The target is the conjugal transfer protein TraR from Rhodospirillales.

Target sequence: MTDRKDIDLAKLRTRLEERRAEILAHSTHSEDYRKPVELDQQAVGRLSRMDALQNQEMHLEQERRRAIELERIEKTLKRMDDDEYGHCHNCGELIQAKRLEFDPTTPLCVDCADHVSHV

Starting minibinder sequence: SDEAKKALEEFKKILEENDLNELELWKLIKKFEEENDGIAAEFLYKQFLRTPDKEKIIKAIDKFIDILN

Modelled complex:
């Protein structure tokens, strides 16, 4: 257990466990967006076909991002179990409490996360 | 952080002033990701993933801005 006083580890764990359950429940309902979009170039207008393809793109991106989030949650819960939680993977410093409150799964402190945004 | 707060306030106003379907909301969030720093953009996309409901996203923005303060 880290002895950090600026974060509530139990609360963060509970949030992660709840989010994991939400993602898993959503995965059982997500089968409809896996079907190919029906395209009939003769019967469907170009705008209607574009909207259908954009909806598919949106749902596929959502699925990819949920899978990434689930993986990050599992890794974070393991780090909490191993008493290794809260250190930036890039610089080794403690991740700011505000950053962890916003995103308990972040591997990076604010400064290192900004580096990714600008590189 | 003041830039992120300002951007989220402007985004919230757009949500309040418009009747948006899920695809339109997604497109706005994608545009926000292109124009803003990763913390605010990451927050918005996570809220959309949780629920594509603009009223819940508006409430989450208010809570997030409070955290930034």
């Amino acid at each position: 257990m880290t002895d950090r006083k600026d974060i509530d580890l139990a609360k963060l764990r509970t949030r992660l466990e709840e989010r994991r359950a939400e993602i898993l429940a959503h995965s059982t309902h997500s089968e409809d967006y896996r079907k190919p979009v029906e395209l009939d170039q003769q019967a469907v207008g170009r705008l209607s076909r574009m909207d259908a393809l954009q909806n598919q793109e949106m749902h596929l991106e959502q699925e990819r991002r949920r899978a990434i989030e689930l993986e990050r949650i599992e890794k974070t819960l393991k780090r909490m179990d191993d008493d290794e939680y809260g250190h930036c993977h890039n610089c080794g410093e403690l991740i700011q409490a505000k950053r962890l409150e916003f995103d308990p799964t972040t591997p990076l402190c604010v400064d290192c996360a900004d580096h990714v945004s600008h590189v | 952080s003041d830039e992120a707060k300002k951007a989220l306030e402007e985004f919230k106003k757009i949500l309040e002033e418009n009747d948006l379907n899920e695809l339109e909301l997604w497109k706005l969030i994608k545009k926000f990701e292109e124009e803003n720093d990763g913390i605010a953009a990451e927050f918005l996309y996570k809220q959309f993933l949780r629920t594509p409901d603009k009223e819940k996203i508006i409430k989450a923005i208010d809570k997030f801005i409070d955290i930034l303060n």

Every structure and binding outcome here comes from a computational prediction, and none has been measured in the lab.

The first candidate, W26D/F48H, is predicted to bind worse than the starting design. Trp26, on binder helix 2, lies against the target's Glu57 and Met58 and hydrogen bonds to Glu61, whereas aspartate keeps only Met58. On helix 3, Phe48 covers target Met58 and Gln62, but histidine just grazes Gln62. Both substitutions remove nonpolar surface around Met58, a plausible cause, though their shares cannot be separated.

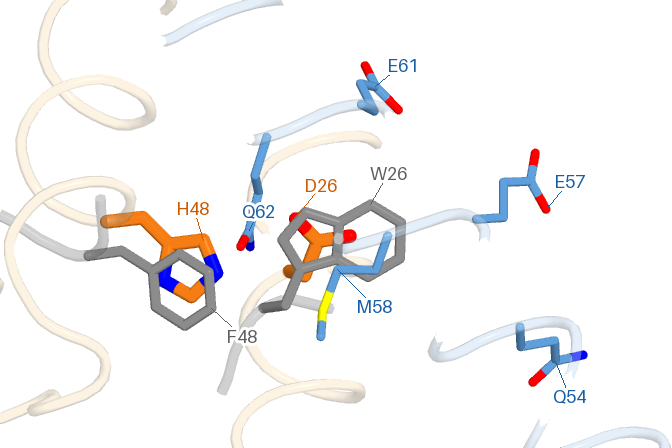
W26D/F48H near target Gln54, Glu57, Met58, Glu61 and Gln62, with old side chains in gray, new ones in orange and target residues in blue. In every panel, a dashed line is a polar contact in that particular model; the discussion ignores those that don't recur across predictions.

With the starting design still the current lead, K30G/F48Y underperforms in silico. Glycine removes the salt bridge from binder Lys30 to target Glu61 and may also loosen helix 2. The new Tyr48 hydrogen bonds to target Gln62 but gives up Met58. Either substitution could be responsible.

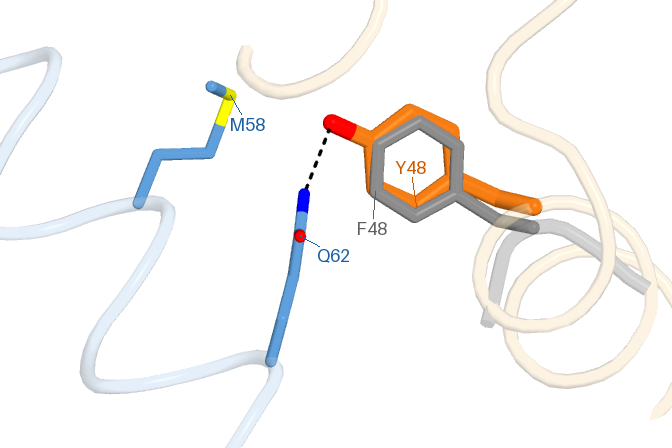
F48Y beside the target's Met58 and Gln62.

R50Y, on helix 3, leaves predicted affinity about the same. Binder Arg50 has mixed surroundings, forming a salt bridge with the target's Glu22 while sitting near its positively charged Arg19. Tyrosine drops both the attraction and the repulsion and rests against Arg19, so the effects may cancel. The substitution is not kept.

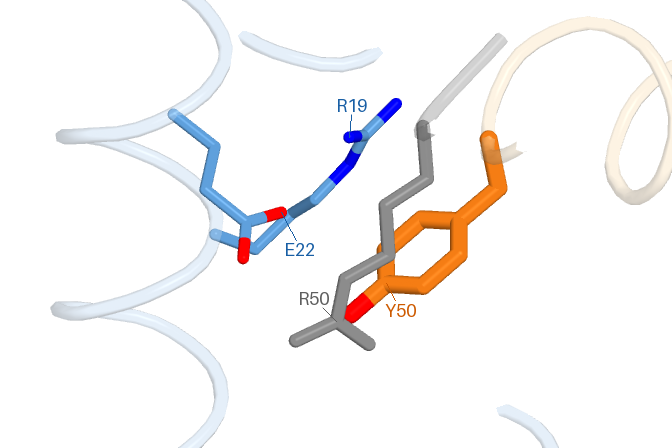
R50Y with the target's Arg19 and Glu22.

E33N/F64V is predicted to be severely damaging. In the current lead, Glu33 on helix 2 pairs with target Arg65, and Phe64 on helix 4 meets target Phe102. Asparagine lacks the charge and valine the aromatic reach, so two separate supports may be weakened together. The candidate cannot be placed reliably on the target, which leaves its contacts unknown.

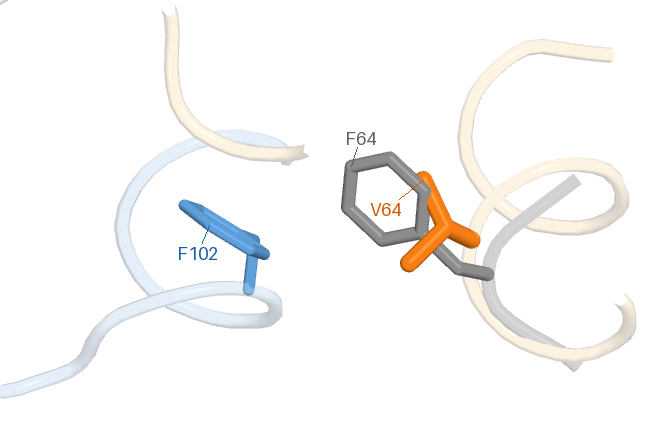
F64V near target Phe102, with the variant laid onto the earlier design's pose.

E9K/E42D is predicted to be tolerated, with no real gain, and the current lead stays. Position 9, on binder helix 1, has no lasting contact with the target under either charge. On helix 3, shortening Glu42 to aspartate breaks a salt bridge to target Arg72 and leaves a negative charge near target Asp103. That bridge appears to be dispensable.

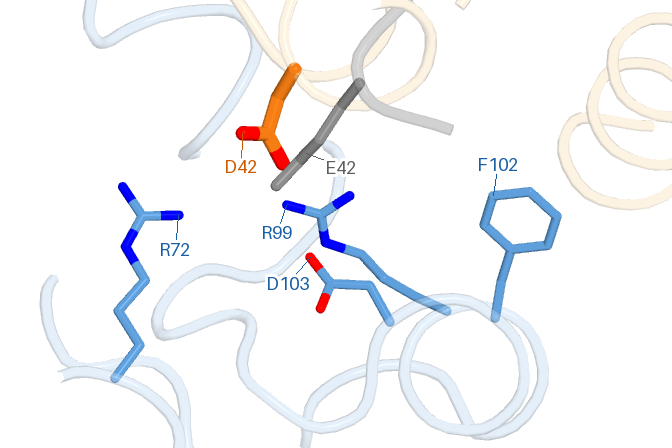
E42D among target Arg72, Arg99, Phe102 and Asp103.

With K30Y, predicted affinity falls. The binder's lysine lies along target Glu61 and complements its charge, while tyrosine only brushes target Arg65. Since this substitution comes alone, it suggests that in this lead the Glu61 interaction is worth more than relief from having a positive charge near Arg65.

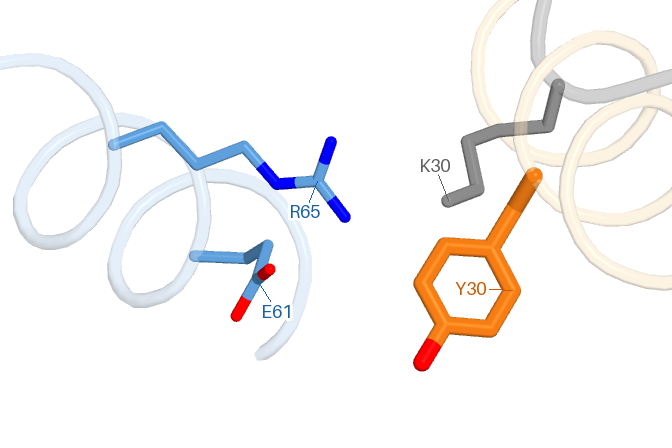
K30Y alongside target Glu61 and Arg65.

Y45F/I67L performs about as well as the current lead in silico and is not adopted. Without its hydroxyl, residue 45 on helix 3 loses its hydrogen bond and packing with target Glu61, but the ring stays against Arg65. On helix 4, Leu67 turns a faint contact with target Lys98 into a backbone hydrogen bond. The hydroxyl seems optional, unless that new bond masks its loss.

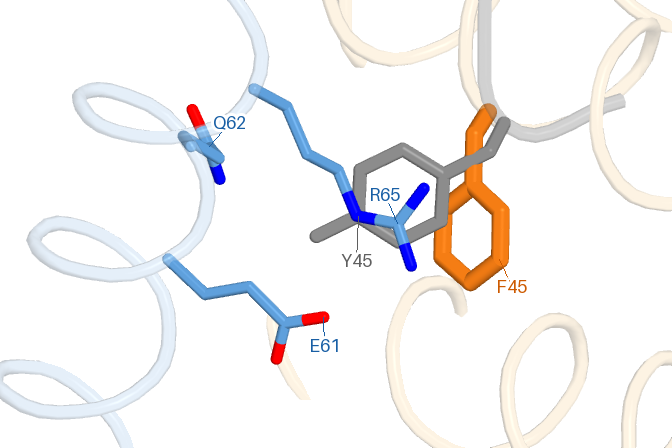
Y45F with target Glu61, Gln62 and Arg65.

The calculation disfavors K27H/L68Q. Lys27 on helix 2 donates a hydrogen bond to target Gln54, which the shorter histidine does not maintain. Near the binder's C terminus, Gln68 loses leucine's marginal contact with target Lys98. The missing hydrogen bond is the more visible change, but neither substitution is tested alone.

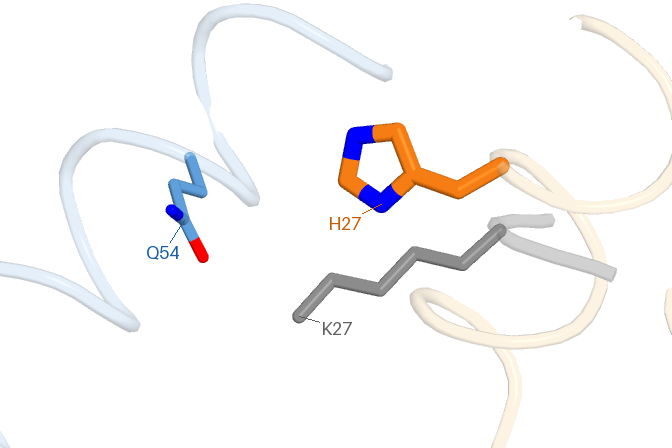
K27H next to the target's Gln54.

E42M/F43W is predicted to bind worse. Methionine cannot keep the salt bridge to target Arg72, and tryptophan loses the contact that binder Phe43 makes with target Phe102. Because the bridge is lost without penalty in E9K/E42D, suspicion leans toward position 43, where a larger ring may not fit, though this pair cannot establish that.

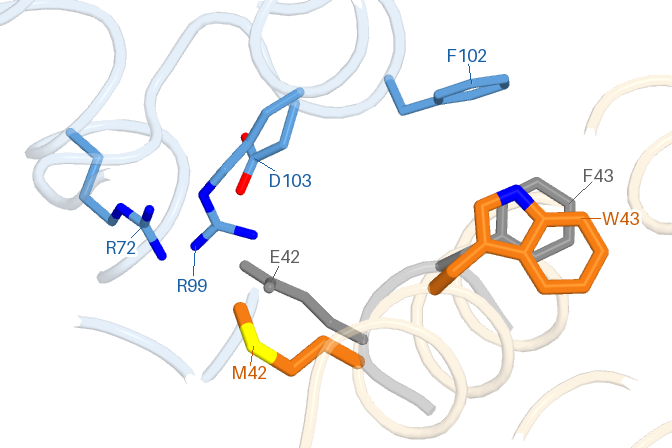
E42M/F43W amid target Arg72, Arg99, Phe102 and Asp103.

Another pair on helix 3, E42H/L49E, underperforms in silico. Binder Leu49 lies against target Gln62, Arg65 and Arg66. Glutamate keeps Arg66, forms salt bridges with it and Arg19, and hydrogen bonds to His26. Meanwhile His42 loses the bridge to target Arg72, and binder Lys46 switches from target Asp103 to Glu69. The contacts do not clearly explain the decline, although stripping water from a charged group can cost more than its new partners repay.

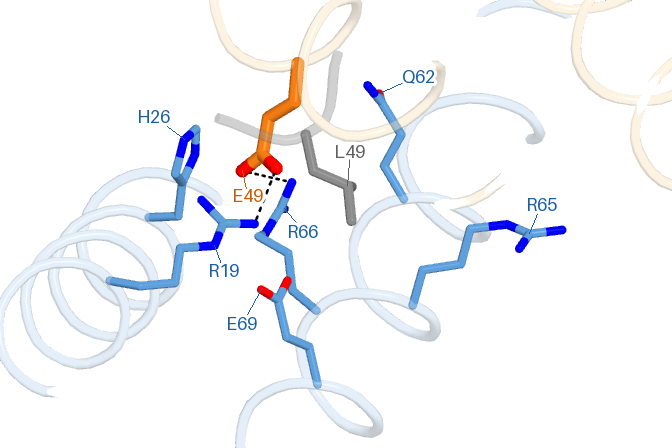
L49E surrounded by target Arg19, His26, Gln62, Arg65, Arg66 and Glu69.

L49S is predicted to bind better and becomes the current lead. Serine stays against target Arg65 and Arg66, gives up Gln62, and adds a hydrogen bond to Glu69. Elsewhere, binder Ile39 reaches target Asp114, Lys63 meets target Phe102, and Tyr45 gains a backbone hydrogen bond with target Arg65. A small, neutral, polar residue may let helix 3 settle differently on this charged surface. The bridge from Lys30 to target Glu61 disappears, so its value seems to depend on the pose.

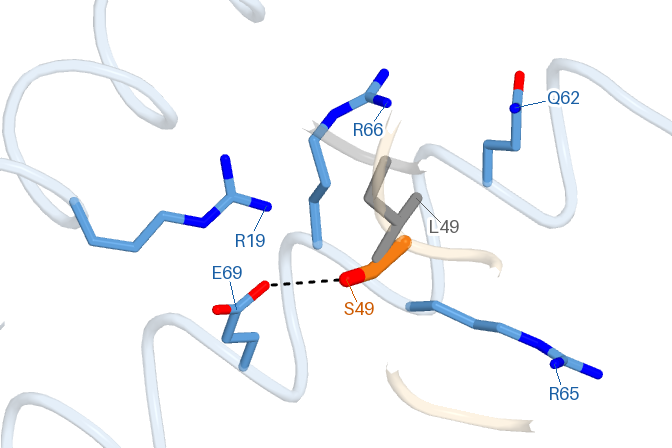
L49S with target Arg19, Gln62, Arg65, Arg66 and Glu69.

On this new background, Q47V makes predicted affinity fall sharply. Binder Gln47 has only a glancing contact with target Phe102, and its loss hardly accounts for so much. However, Ile39 also leaves target Val110 and Asp114, and Glu42 loses the bridge it now makes to target Arg99. Valine branches close to the backbone and suits helices less well, so it may disturb how helix 3 sits.

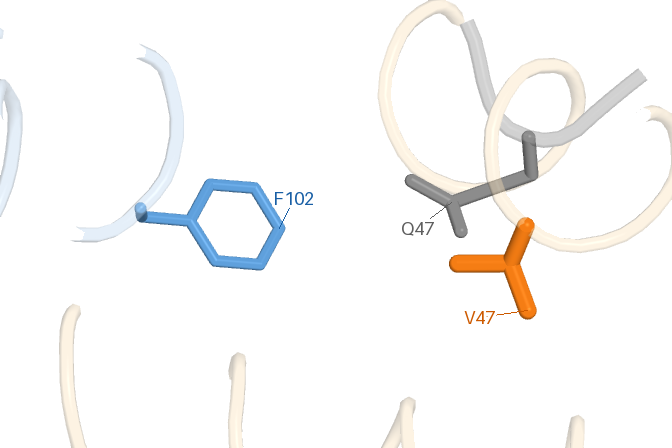
Q47V near the target's Phe102.

E42D/P52L outperforms the current lead in silico, and both substitutions are carried forward with L49S. Asp42 gives up the bridge to target Arg99. In the loop after helix 3, Pro52 only skims target Gln62, whereas leucine settles against both Met58 and Gln62. Binder Phe48 adds a backbone hydrogen bond to Gln62, and Lys46 comes to lie along target Arg72. The earlier neutral result with E9K/E42D hints that the loop change matters more, but P52L is not isolated.

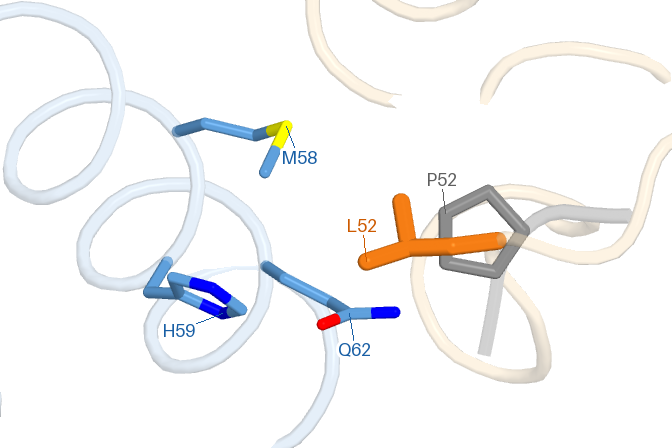
P52L beside target Met58, His59 and Gln62.

L44G is strongly disfavored by the calculation. Binder residue 44 scarcely reaches target Arg65 as either leucine or glycine, so the effect is probably indirect. Glycine makes a helix more flexible, and removing leucine could leave a gap in the binder's own packing. Consistent with a disturbed helix 3, Ser49 loses its contact with target Arg66 and its hydrogen bond to Glu69.

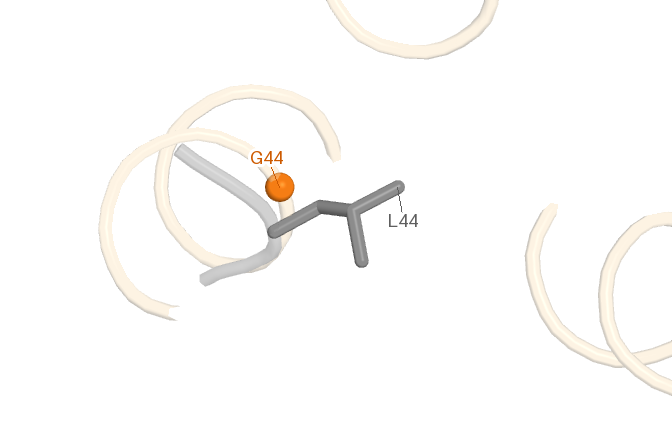
L44G, with no target residue close enough to be drawn.

R50Q makes little difference to predicted binding and is not retained. In the current lead, binder Arg50 forms a salt bridge with target Glu69 while pressing against the like-charged Arg19. Glutamine leaves Arg19 and holds Glu69 through a hydrogen bond. As with tyrosine here, giving up an attraction and a repulsion together may be an even trade.

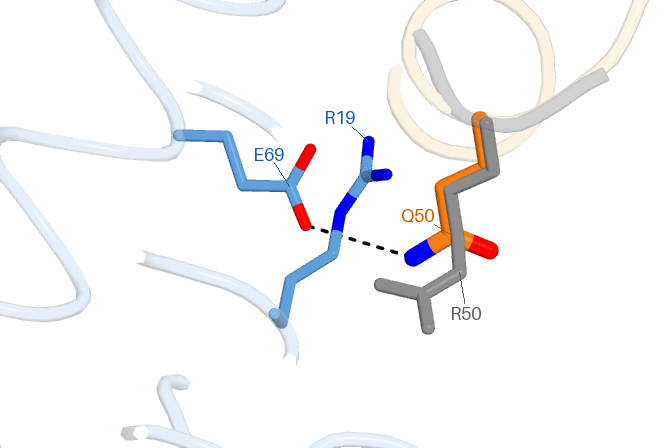
R50Q with the target's Arg19 and Glu69.

K13E/F43Y is predicted to bind far worse. Position 13 on helix 1 has no consistent target contact before or after, and Tyr43 still meets target Phe102. Nearby, binder Ile39 loses target Val110 and Lys46 loses its packing with target Arg72. The added hydroxyl may be awkward in a nonpolar spot, or the charge reversal may unsettle the binder; the contacts do not decide between them.

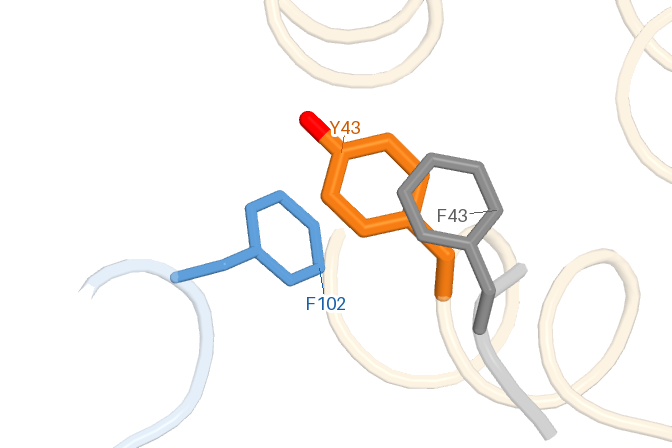
F43Y next to target Phe102.

L52N is predicted to be tolerated, and the current lead keeps its leucine. Asparagine exchanges packing against target Met58 and Gln62 for a hydrogen bond to Gln62, while binder Phe48 loses touch with target Glu61. This loop position apparently need not be hydrophobic. Engaging Gln62 in either way, or simply being free of proline's backbone constraint, may be enough.

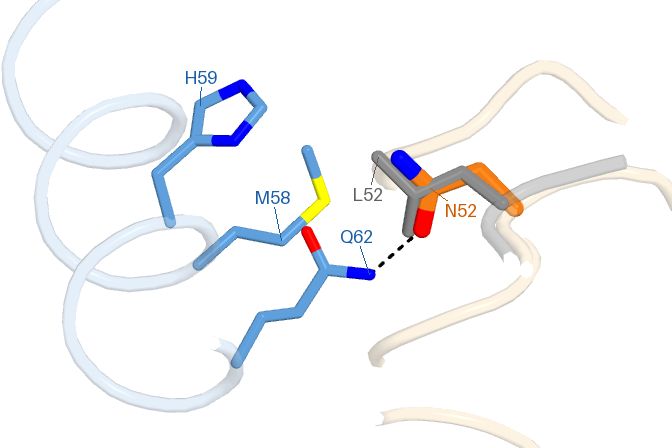
L52N near target Met58, His59 and Gln62.

Predicted affinity drops steeply with Y45G. Binder Tyr45 lies against target Arg65 and shares a backbone hydrogen bond with it, while glycine retains only a trace of contact. Farther away, binder Ser1 and Ile39 both lose target Asp114. Given that phenylalanine is tolerated in Y45F/I67L, the ring probably matters more than the hydroxyl, although glycine may also weaken the helix.

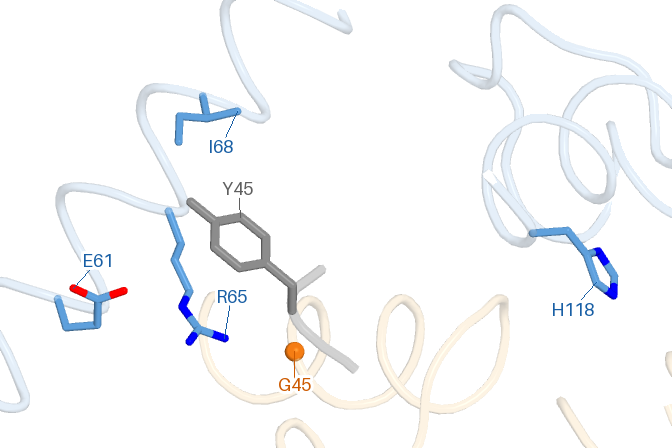
Y45G among target Glu61, Arg65, Ile68 and His118.

I39S is predicted to be highly damaging. Near the start of helix 3, binder Ile39 fits against target Val110, Ala113 and Asp114. Serine abandons all of these for a slight touch on Ser117, and binder Tyr45 and Phe48 both lose interactions with target Arg65. A small polar side chain seems unable to cover this largely nonpolar patch, which may steady the whole helix.

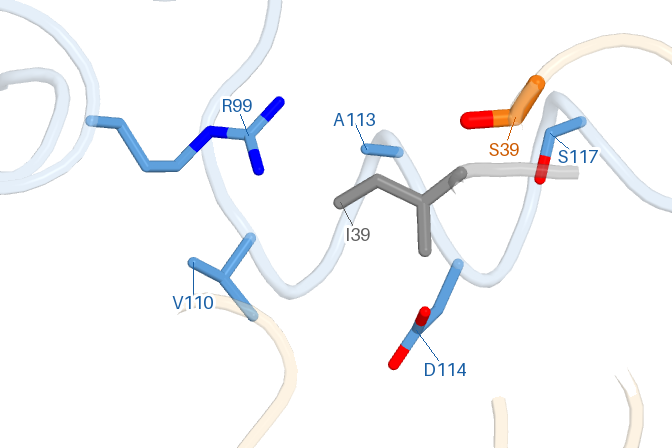
I39S with target Arg99, Val110, Ala113, Asp114 and Ser117.

The best design overall carries E42D/L49S/P52L. It is predicted to bind far better than the starting design, and its interface is modelled with confidence.

Final sequence: SDEAKKALEEFKKILEENDLNELELWKLIKKFEEENDGIAADFLYKQFSRTLDKEKIIKAIDKFIDILN

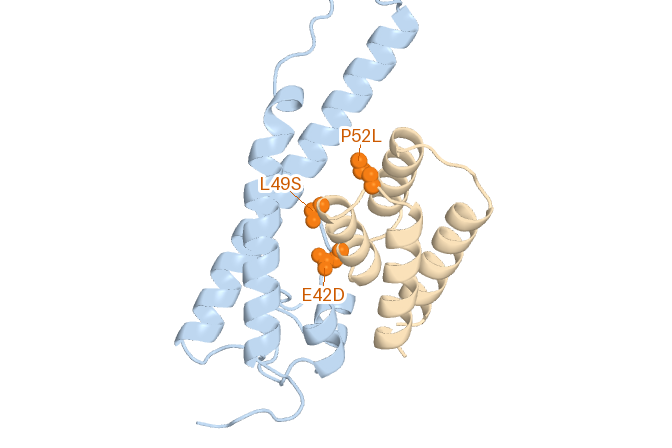
The whole final complex, with the target in pale blue, the binder in pale orange and the side chains that differ from the start as orange spheres.

Against TraR, the predictions favor a binder built around a well-supported helix 3. Along it, they prefer a substantial hydrophobic residue at 39 for target Val110 and Ala113, an aromatic ring at 45 against Arg65, and a small polar residue at 49, where serine can hydrogen bond to Glu69. Binder Phe43 and Phe64 meet target Phe102, while Trp26 and Phe48 cover the area around target Met58. These aromatics look worth keeping, as do the polar links from Lys27 to target Gln54 and from Glu33 to target Arg65, though the evidence for each comes from paired substitutions.

The calculations leave more freedom at binder position 50, which accepts arginine, tyrosine or glutamine, at 52, where leucine and asparagine perform alike, and at 42, where aspartate serves without a salt bridge. They disfavor glycine at 44 or 45, valine at 47, serine at 39 and, in the starting pose, tyrosine in place of Lys30. Both candidates that enlarge Phe43 also fall behind. Extra salt bridges alone do not ensure better predicted binding, and even residues that hardly meet the target deserve care when they may hold the binding helix in place.